The surface covered by this nanobody, on a DUF402 domain-containing protein from Bacillota, combines a hydrophobic patch, built mostly from strands, with a run of acidic side chains extending into a helix. All structures and binding effects described here were computed, and none was measured.

Target sequence: MKKRFANAVKEGINEYYIKRVEEKYFNGYICLVKMKNVKKPWIVKDDELEDCILDENYEWLEIYPDNEKYAITAMFDDNNNLIEWYFDMIKTNGVENGVPYIYDLYLDLVIKSNGKEVVLDEDELKEALNNRDISKDDFNMAYKTMKKIQDKYRNNLGELIELTNKLYKEL

Starting nanobody: QVQLVESGGGLVRTGGSLRLSCAASGSIFFDARYKWYRQAPGLQREWIATIYGEKEAYYASSVEGRFTGSRENEETVYLYLNNLEPEDTAVYYCEVRQKYFTGPYWGQGTQVTVSS

Numbering is sequential along each chain, not by an antibody scheme. In the starting model, the binder's Tyr100 sat in the hydrophobic patch, while its Arg33, Lys35, Arg97 and Lys99 paired with target carboxylates.

## Mutant 1: position 100

Y100Q was a predicted regression from the running best, the starting nanobody. In CDR3, Tyr100 had nestled among the target's Trp42, Ile53, Trp60, Met75 and Tyr86. The mutant could not be placed reliably, but a smaller, polar glutamine probably suited these nonpolar neighbours less well.

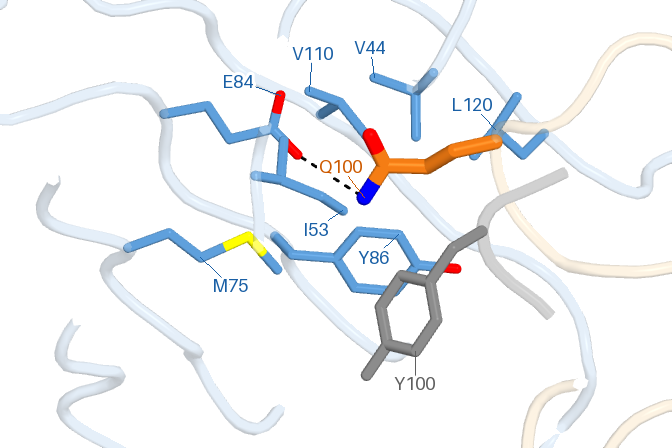
Y100Q, with the old side chain gray, the new one orange and target residues, including Ile53, Met75 and Tyr86, blue. Each close-up shows one of several predicted models, with close polar atoms joined by dashes; some don't hold up in repeat predictions, and the text doesn't count them.

## Mutant 2: positions 50, 56 and 99

The binder bearing T50S+E56V+K99N was predicted to engage the target less tightly than the running best. Its CDR2 residues Thr50 and Glu56 had made little or no contact, whereas Lys99 in CDR3 had bridged the target's Asp88, Asp104 and Asp108. No dependable pose emerged, and losing that positive charge was the likeliest cause, though it was not isolated.

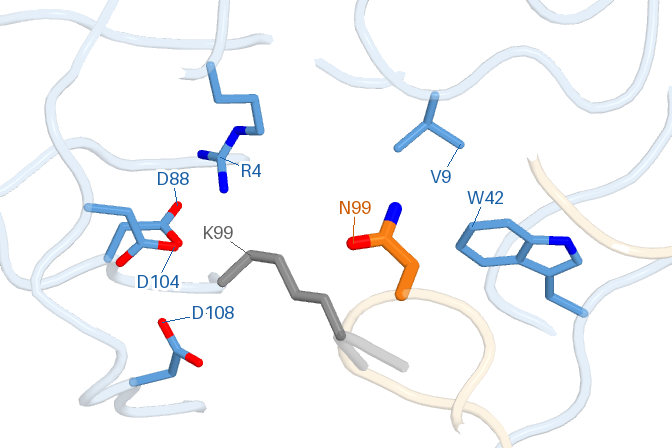
K99N with the target's Arg4, Asp88, Asp104 and Asp108.

## Mutant 3: positions 52 and 100

Y52F+Y100L rendered the nanobody a weaker predicted binder, with an uncertain pose. Its Tyr52, in CDR2, had rested on the target's Tyr106. Phenylalanine preserved that ring, so suspicion fell on Leu100, which offered the hydrophobic patch no aromatic face.

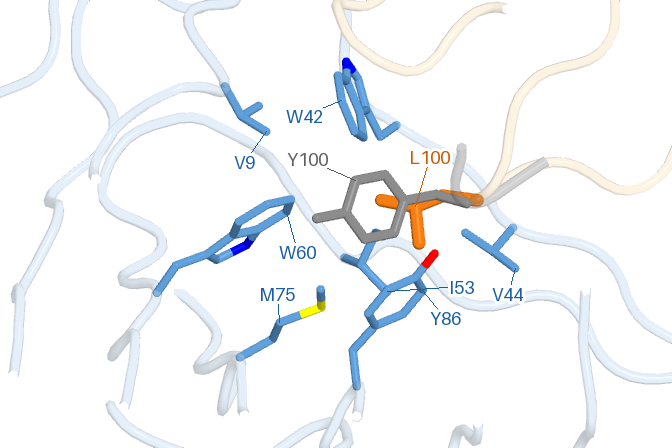
Y100L with the target's Trp42, Ile53, Trp60, Met75 and Tyr86.

## Mutant 4: positions 29, 58 and 97

F29W+Y58L+R97S was computed to be a step back from the running best. The binder's Phe29 (CDR1) and Tyr58 (CDR2) had leaned on the target's Trp42 and Asp133, respectively. Its Arg97 (CDR3) had formed salt bridges to the target's Asp121, Asp123 and Glu124. Serine could not replace those, but with three changes and no trustworthy pose, the cause stayed open.

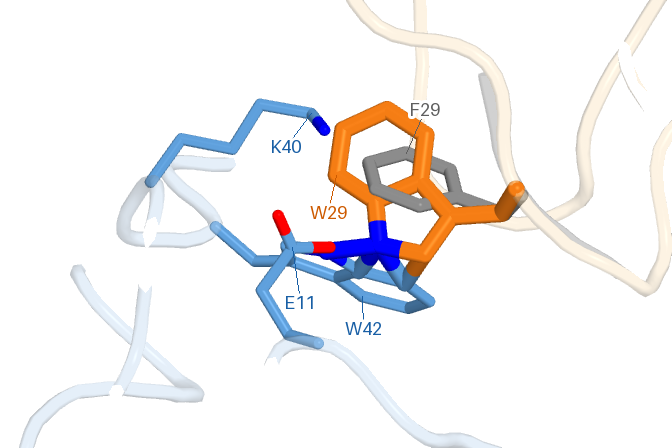
F29W with the target's Glu11, Lys40 and Trp42.

## Mutant 5: position 30

With F30S, the binder was predicted to engage the target more tightly, and it became the running best. In CDR1, Phe30 had lain against the target's Ala8 and Val9, whereas serine only grazed Lys10, Glu11 and Trp42.

Elsewhere, the binder's Ile28 gained a backbone hydrogen bond to target Lys40, its Asp31 met target Trp42, and its Glu56 paired with target Lys2. Its Arg33 and Trp47 lost their links to target Asp121 and Asn131, respectively. Removing the bulky ring may have let the loop settle better.

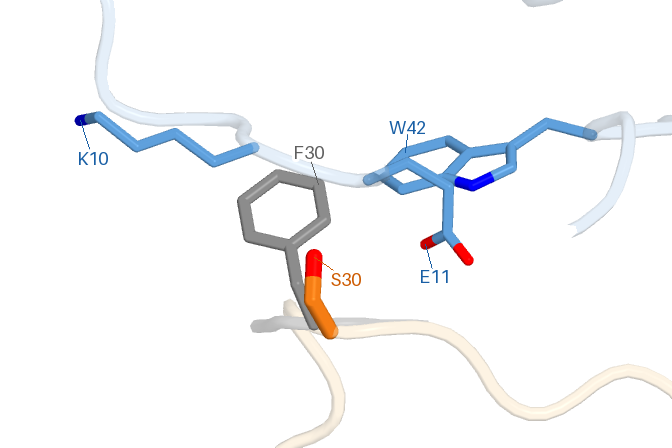
F30S in superimposed models, with the target's Lys10, Glu11 and Trp42.

## Mutant 6: positions 33, 35 and 99

R33H+K35D+K99Y made predicted binding far weaker. In CDR1, Arg33 and Lys35 had paired with the target's Glu124 and Glu127, while the binder's Lys99 held the aspartate cluster. The model found no convincing arrangement, plausibly because positive charges had been stripped away and a negative one added opposite an acidic surface.

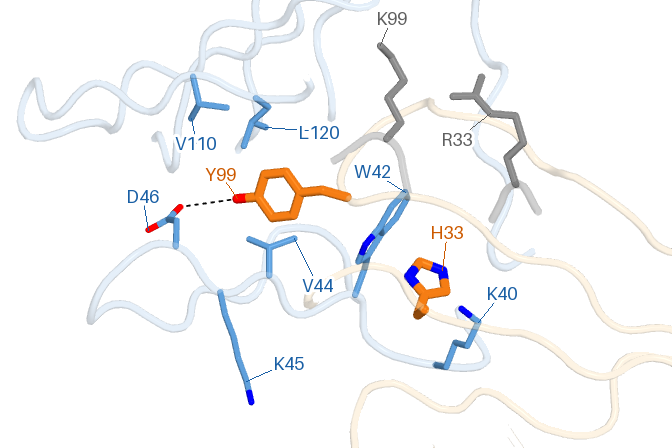
R33H+K99Y with target residues including Trp42, Val44 and Asp46.

## Mutant 7: positions 56 and 103

E56Y+G103V fell behind the running best in predicted binding. The binder's Glu56 had formed a salt bridge to target Lys2, which tyrosine could not retain. Gly103 in CDR3 had no consistent contact, although valine might have constrained the loop. The pose was too uncertain to distinguish these explanations.

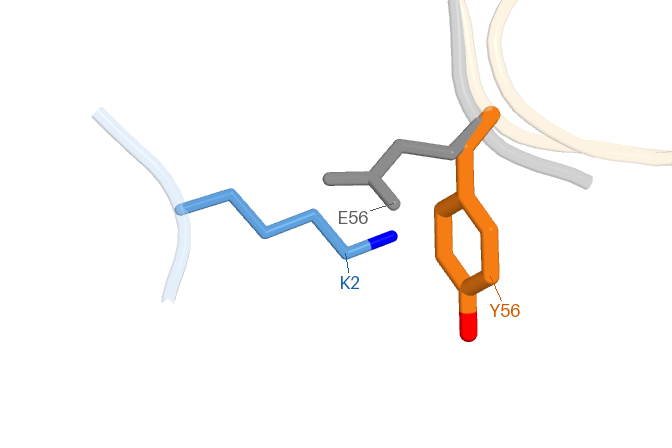
E56Y in superimposed models, with the target's Lys2.

## Mutant 8: positions 29, 32 and 101

The binder bearing F29Y+A32S+F101S was modelled as binding more tightly, and all three changes were carried forward. Its Tyr29 stayed against the target's Lys40 and Trp42, reached Glu11 and hydrogen-bonded to the Pro41 backbone, a plausible benefit of the added hydroxyl.

The binder's Ser32, like the alanine, made no lasting contact, and its Ser101 kept target Val44 but gave up Trp42. Its Asp31 gained a salt bridge to target Arg4, while its Lys99 lost the one to Asp108. No single change could be credited.

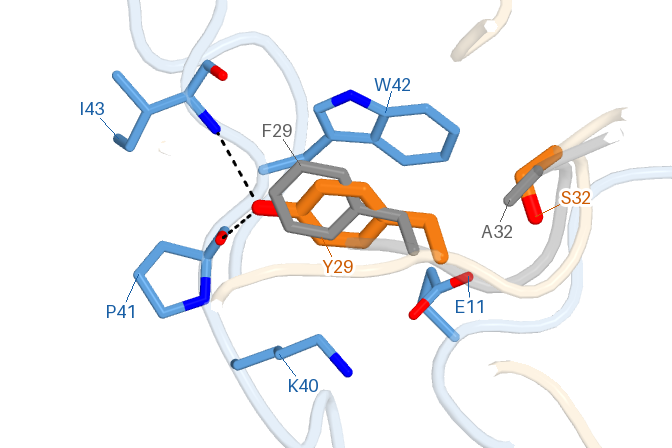
F29Y+A32S with the target's Glu11, Lys40, Pro41 and Trp42.

## Mutant 9: positions 29 and 100

Y29L+Y100I left the nanobody a far weaker predicted binder, without a reliable pose. Its Tyr29 had hydrogen-bonded to target Pro41 and its Tyr100 to target Arg4, and both rings had touched target Trp42. Branched aliphatic side chains offer neither flat faces nor hydroxyls, so hydrophobicity alone seemed insufficient.

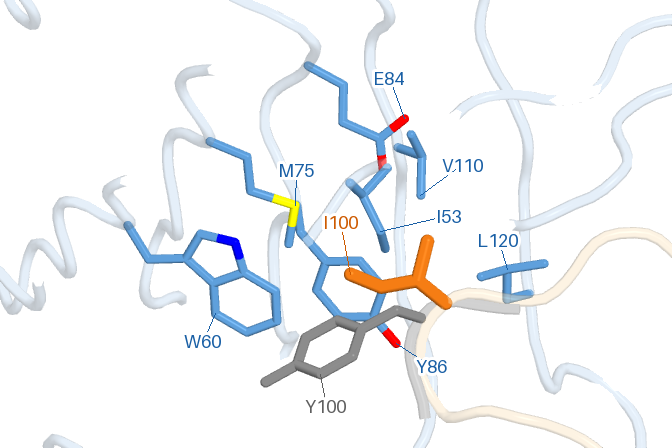
Y100I with the target's Ile53, Trp60, Met75 and Tyr86.

## Mutant 10: positions 28 and 100

I28V+Y100Q was a computed regression from the running best. The binder's Val28, in CDR1, only brushed target Lys40, where isoleucine had made a backbone hydrogen bond. Its Gln100 remained in the hydrophobic patch but lost the target's Val9 and Trp60 and the hydrogen bond to Arg4. Since Y100Q had already hurt alone, it was the likelier cause.

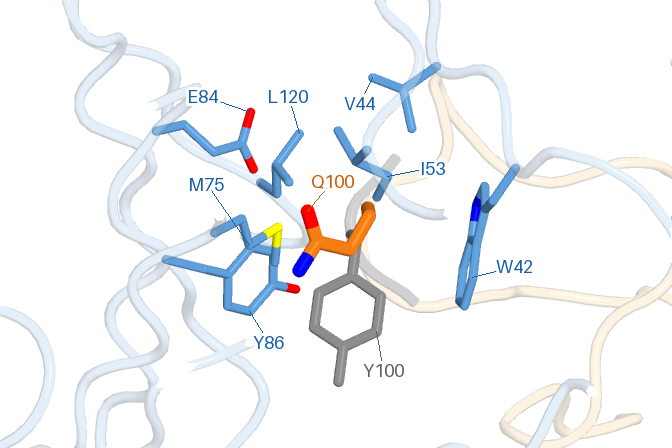
Y100Q with the target's Trp42, Ile53, Met75 and Tyr86.

## Mutant 11: position 52

With Y52F, the binder was predicted to engage the target about as tightly as the running best, and the change was not kept. Its Tyr52 had skimmed the target's Lys2 and Tyr106, and phenylalanine settled against Lys2. The hydroxyl appeared dispensable here, which also pointed to Y100L as the problem in mutant 3.

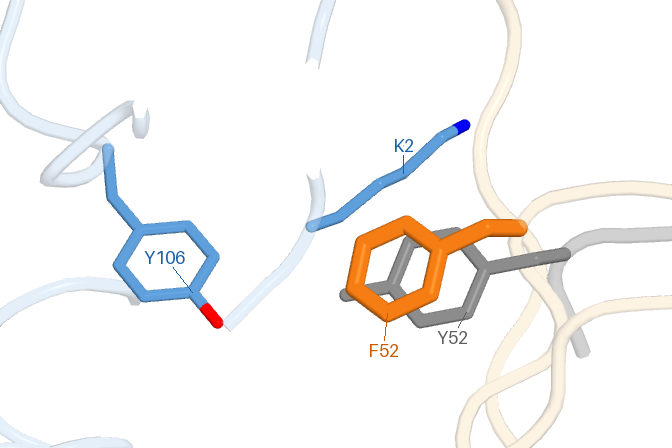
Y52F with the target's Lys2 and Tyr106.

## Mutant 12: positions 28 and 54

I28V+E54D strengthened predicted binding and gave the new running best. This time the binder's Val28 kept the backbone hydrogen bond to target Lys40. In CDR2, Glu54 had lacked a steady partner, whereas Asp54 formed a salt bridge with target Lys2. The shorter side chain may have placed its charge better, though it was not tested alone.

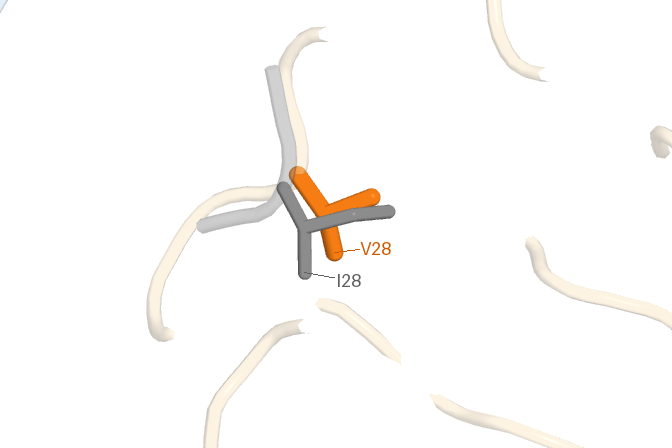
I28V, with no target residue near enough to be drawn.

## Mutant 13: positions 33, 54 and 99

R33S+D54E+K99Y was a predicted step down from the running best. The binder's Ser33 lost the salt bridges to target Asp121 and Glu124, and its Glu54 the one to Lys2. Its Tyr99 left the target's Asp88 and Asp104 for the hydrophobic patch, and the pose shifted, breaking the hydrogen bond from binder Tyr29 to target Pro41. The new packing apparently could not repay these losses.

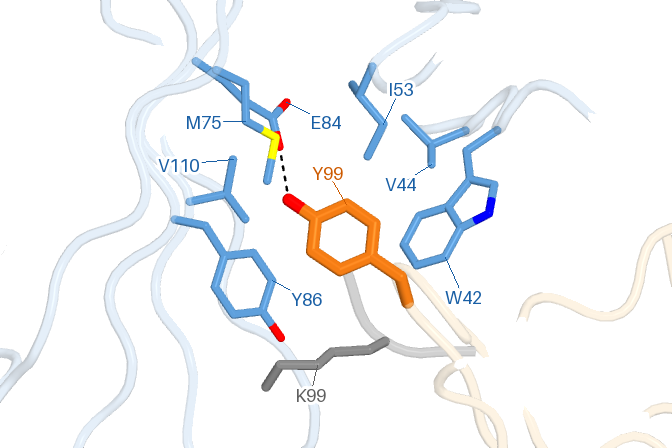
K99Y with the target's Trp42, Ile53, Met75, Glu84 and Tyr86.

## Mutant 14: positions 31 and 58

The binder bearing D31L+Y58I was predicted to hold the target far less tightly. In CDR1, Leu31 touched the target's Arg4 and Val9 but could not reproduce aspartate's salt bridge to Arg4. The binder's Ile58 lost tyrosine's glancing contact with target Lys2, and salt bridges from its Lys35 and Glu56 to target Glu124 and Lys2 also disappeared. Lost charge pairing may explain the direction, though less clearly the size.

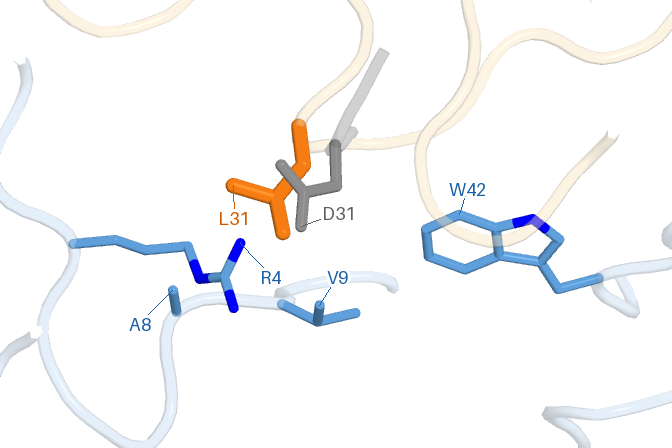
D31L with the target's Arg4, Ala8, Val9 and Trp42.

## Mutant 15: positions 56, 102 and 104

E56Y+T102A+P104G rendered the nanobody a far stronger predicted binder, and the changes were kept. Its Tyr56 traded the salt bridge to target Lys2 for packing against Met1 and Lys2, plus hydrogen bonds to the target's Met1 backbone and Tyr106. In CDR3, Ala102 gave up threonine's contact with target Leu120 but still bonded to Lys45, now backbone to backbone. Gly104 lost proline's faint contact with target Asp123.

The binder's Lys35 and framework Trp47 gained links to target Asp123 and Glu127, respectively, while CDR1 released target Lys40. Because E56Y had lost ground alongside G103V, context probably mattered, perhaps through CDR3 flexibility.

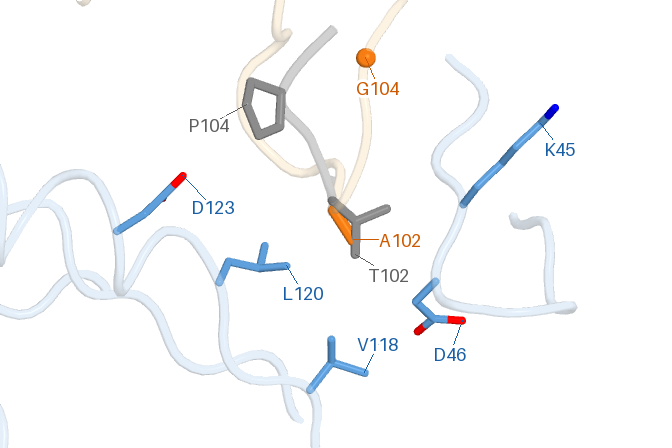
T102A+P104G with the target's Lys45, Leu120 and Asp123.

## The overall best

Mutant 15 was the best design, with predicted binding far better than the start and a confidently modelled interface. It carried I28V+F29Y+F30S+A32S+E54D+E56Y+F101S+T102A+P104G.

Final sequence: QVQLVESGGGLVRTGGSLRLSCAASGSVYSDSRYKWYRQAPGLQREWIATIYGDKYAYYASSVEGRFTGSRENEETVYLYLNNLEPEDTAVYYCEVRQKYSAGGYWGQGTQVTVSS

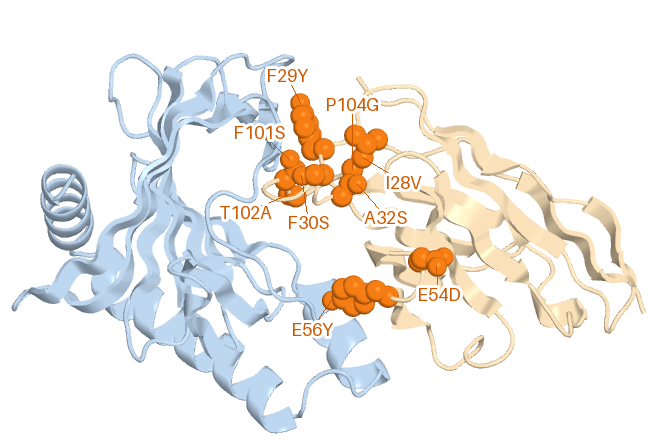
The final complex, with the target pale blue, the binder pale orange and side chains that differ from the start as orange spheres.

## What this target wants

The predictions favored tyrosine at binder position 100, seated in the hydrophobic patch, and positive side chains at 33, 35, 97 and 99, facing the target's Asp88, Asp104, Asp121, Asp123, Glu124 and Glu127. Around that core, the best model used binder tyrosines at 29, 52, 56 and 58 for both packing and hydrogen bonds. Serine was preferred to phenylalanine at 30, while aspartate at 54 and small residues at 101, 102 and 104 were favored only as parts of combinations.

The predictions argued against glutamine or aliphatic residues at binder position 100, against removing the positive charges, and against making 31 and 58 aliphatic together. Apart from Y100Q, those warnings rested on combined changes.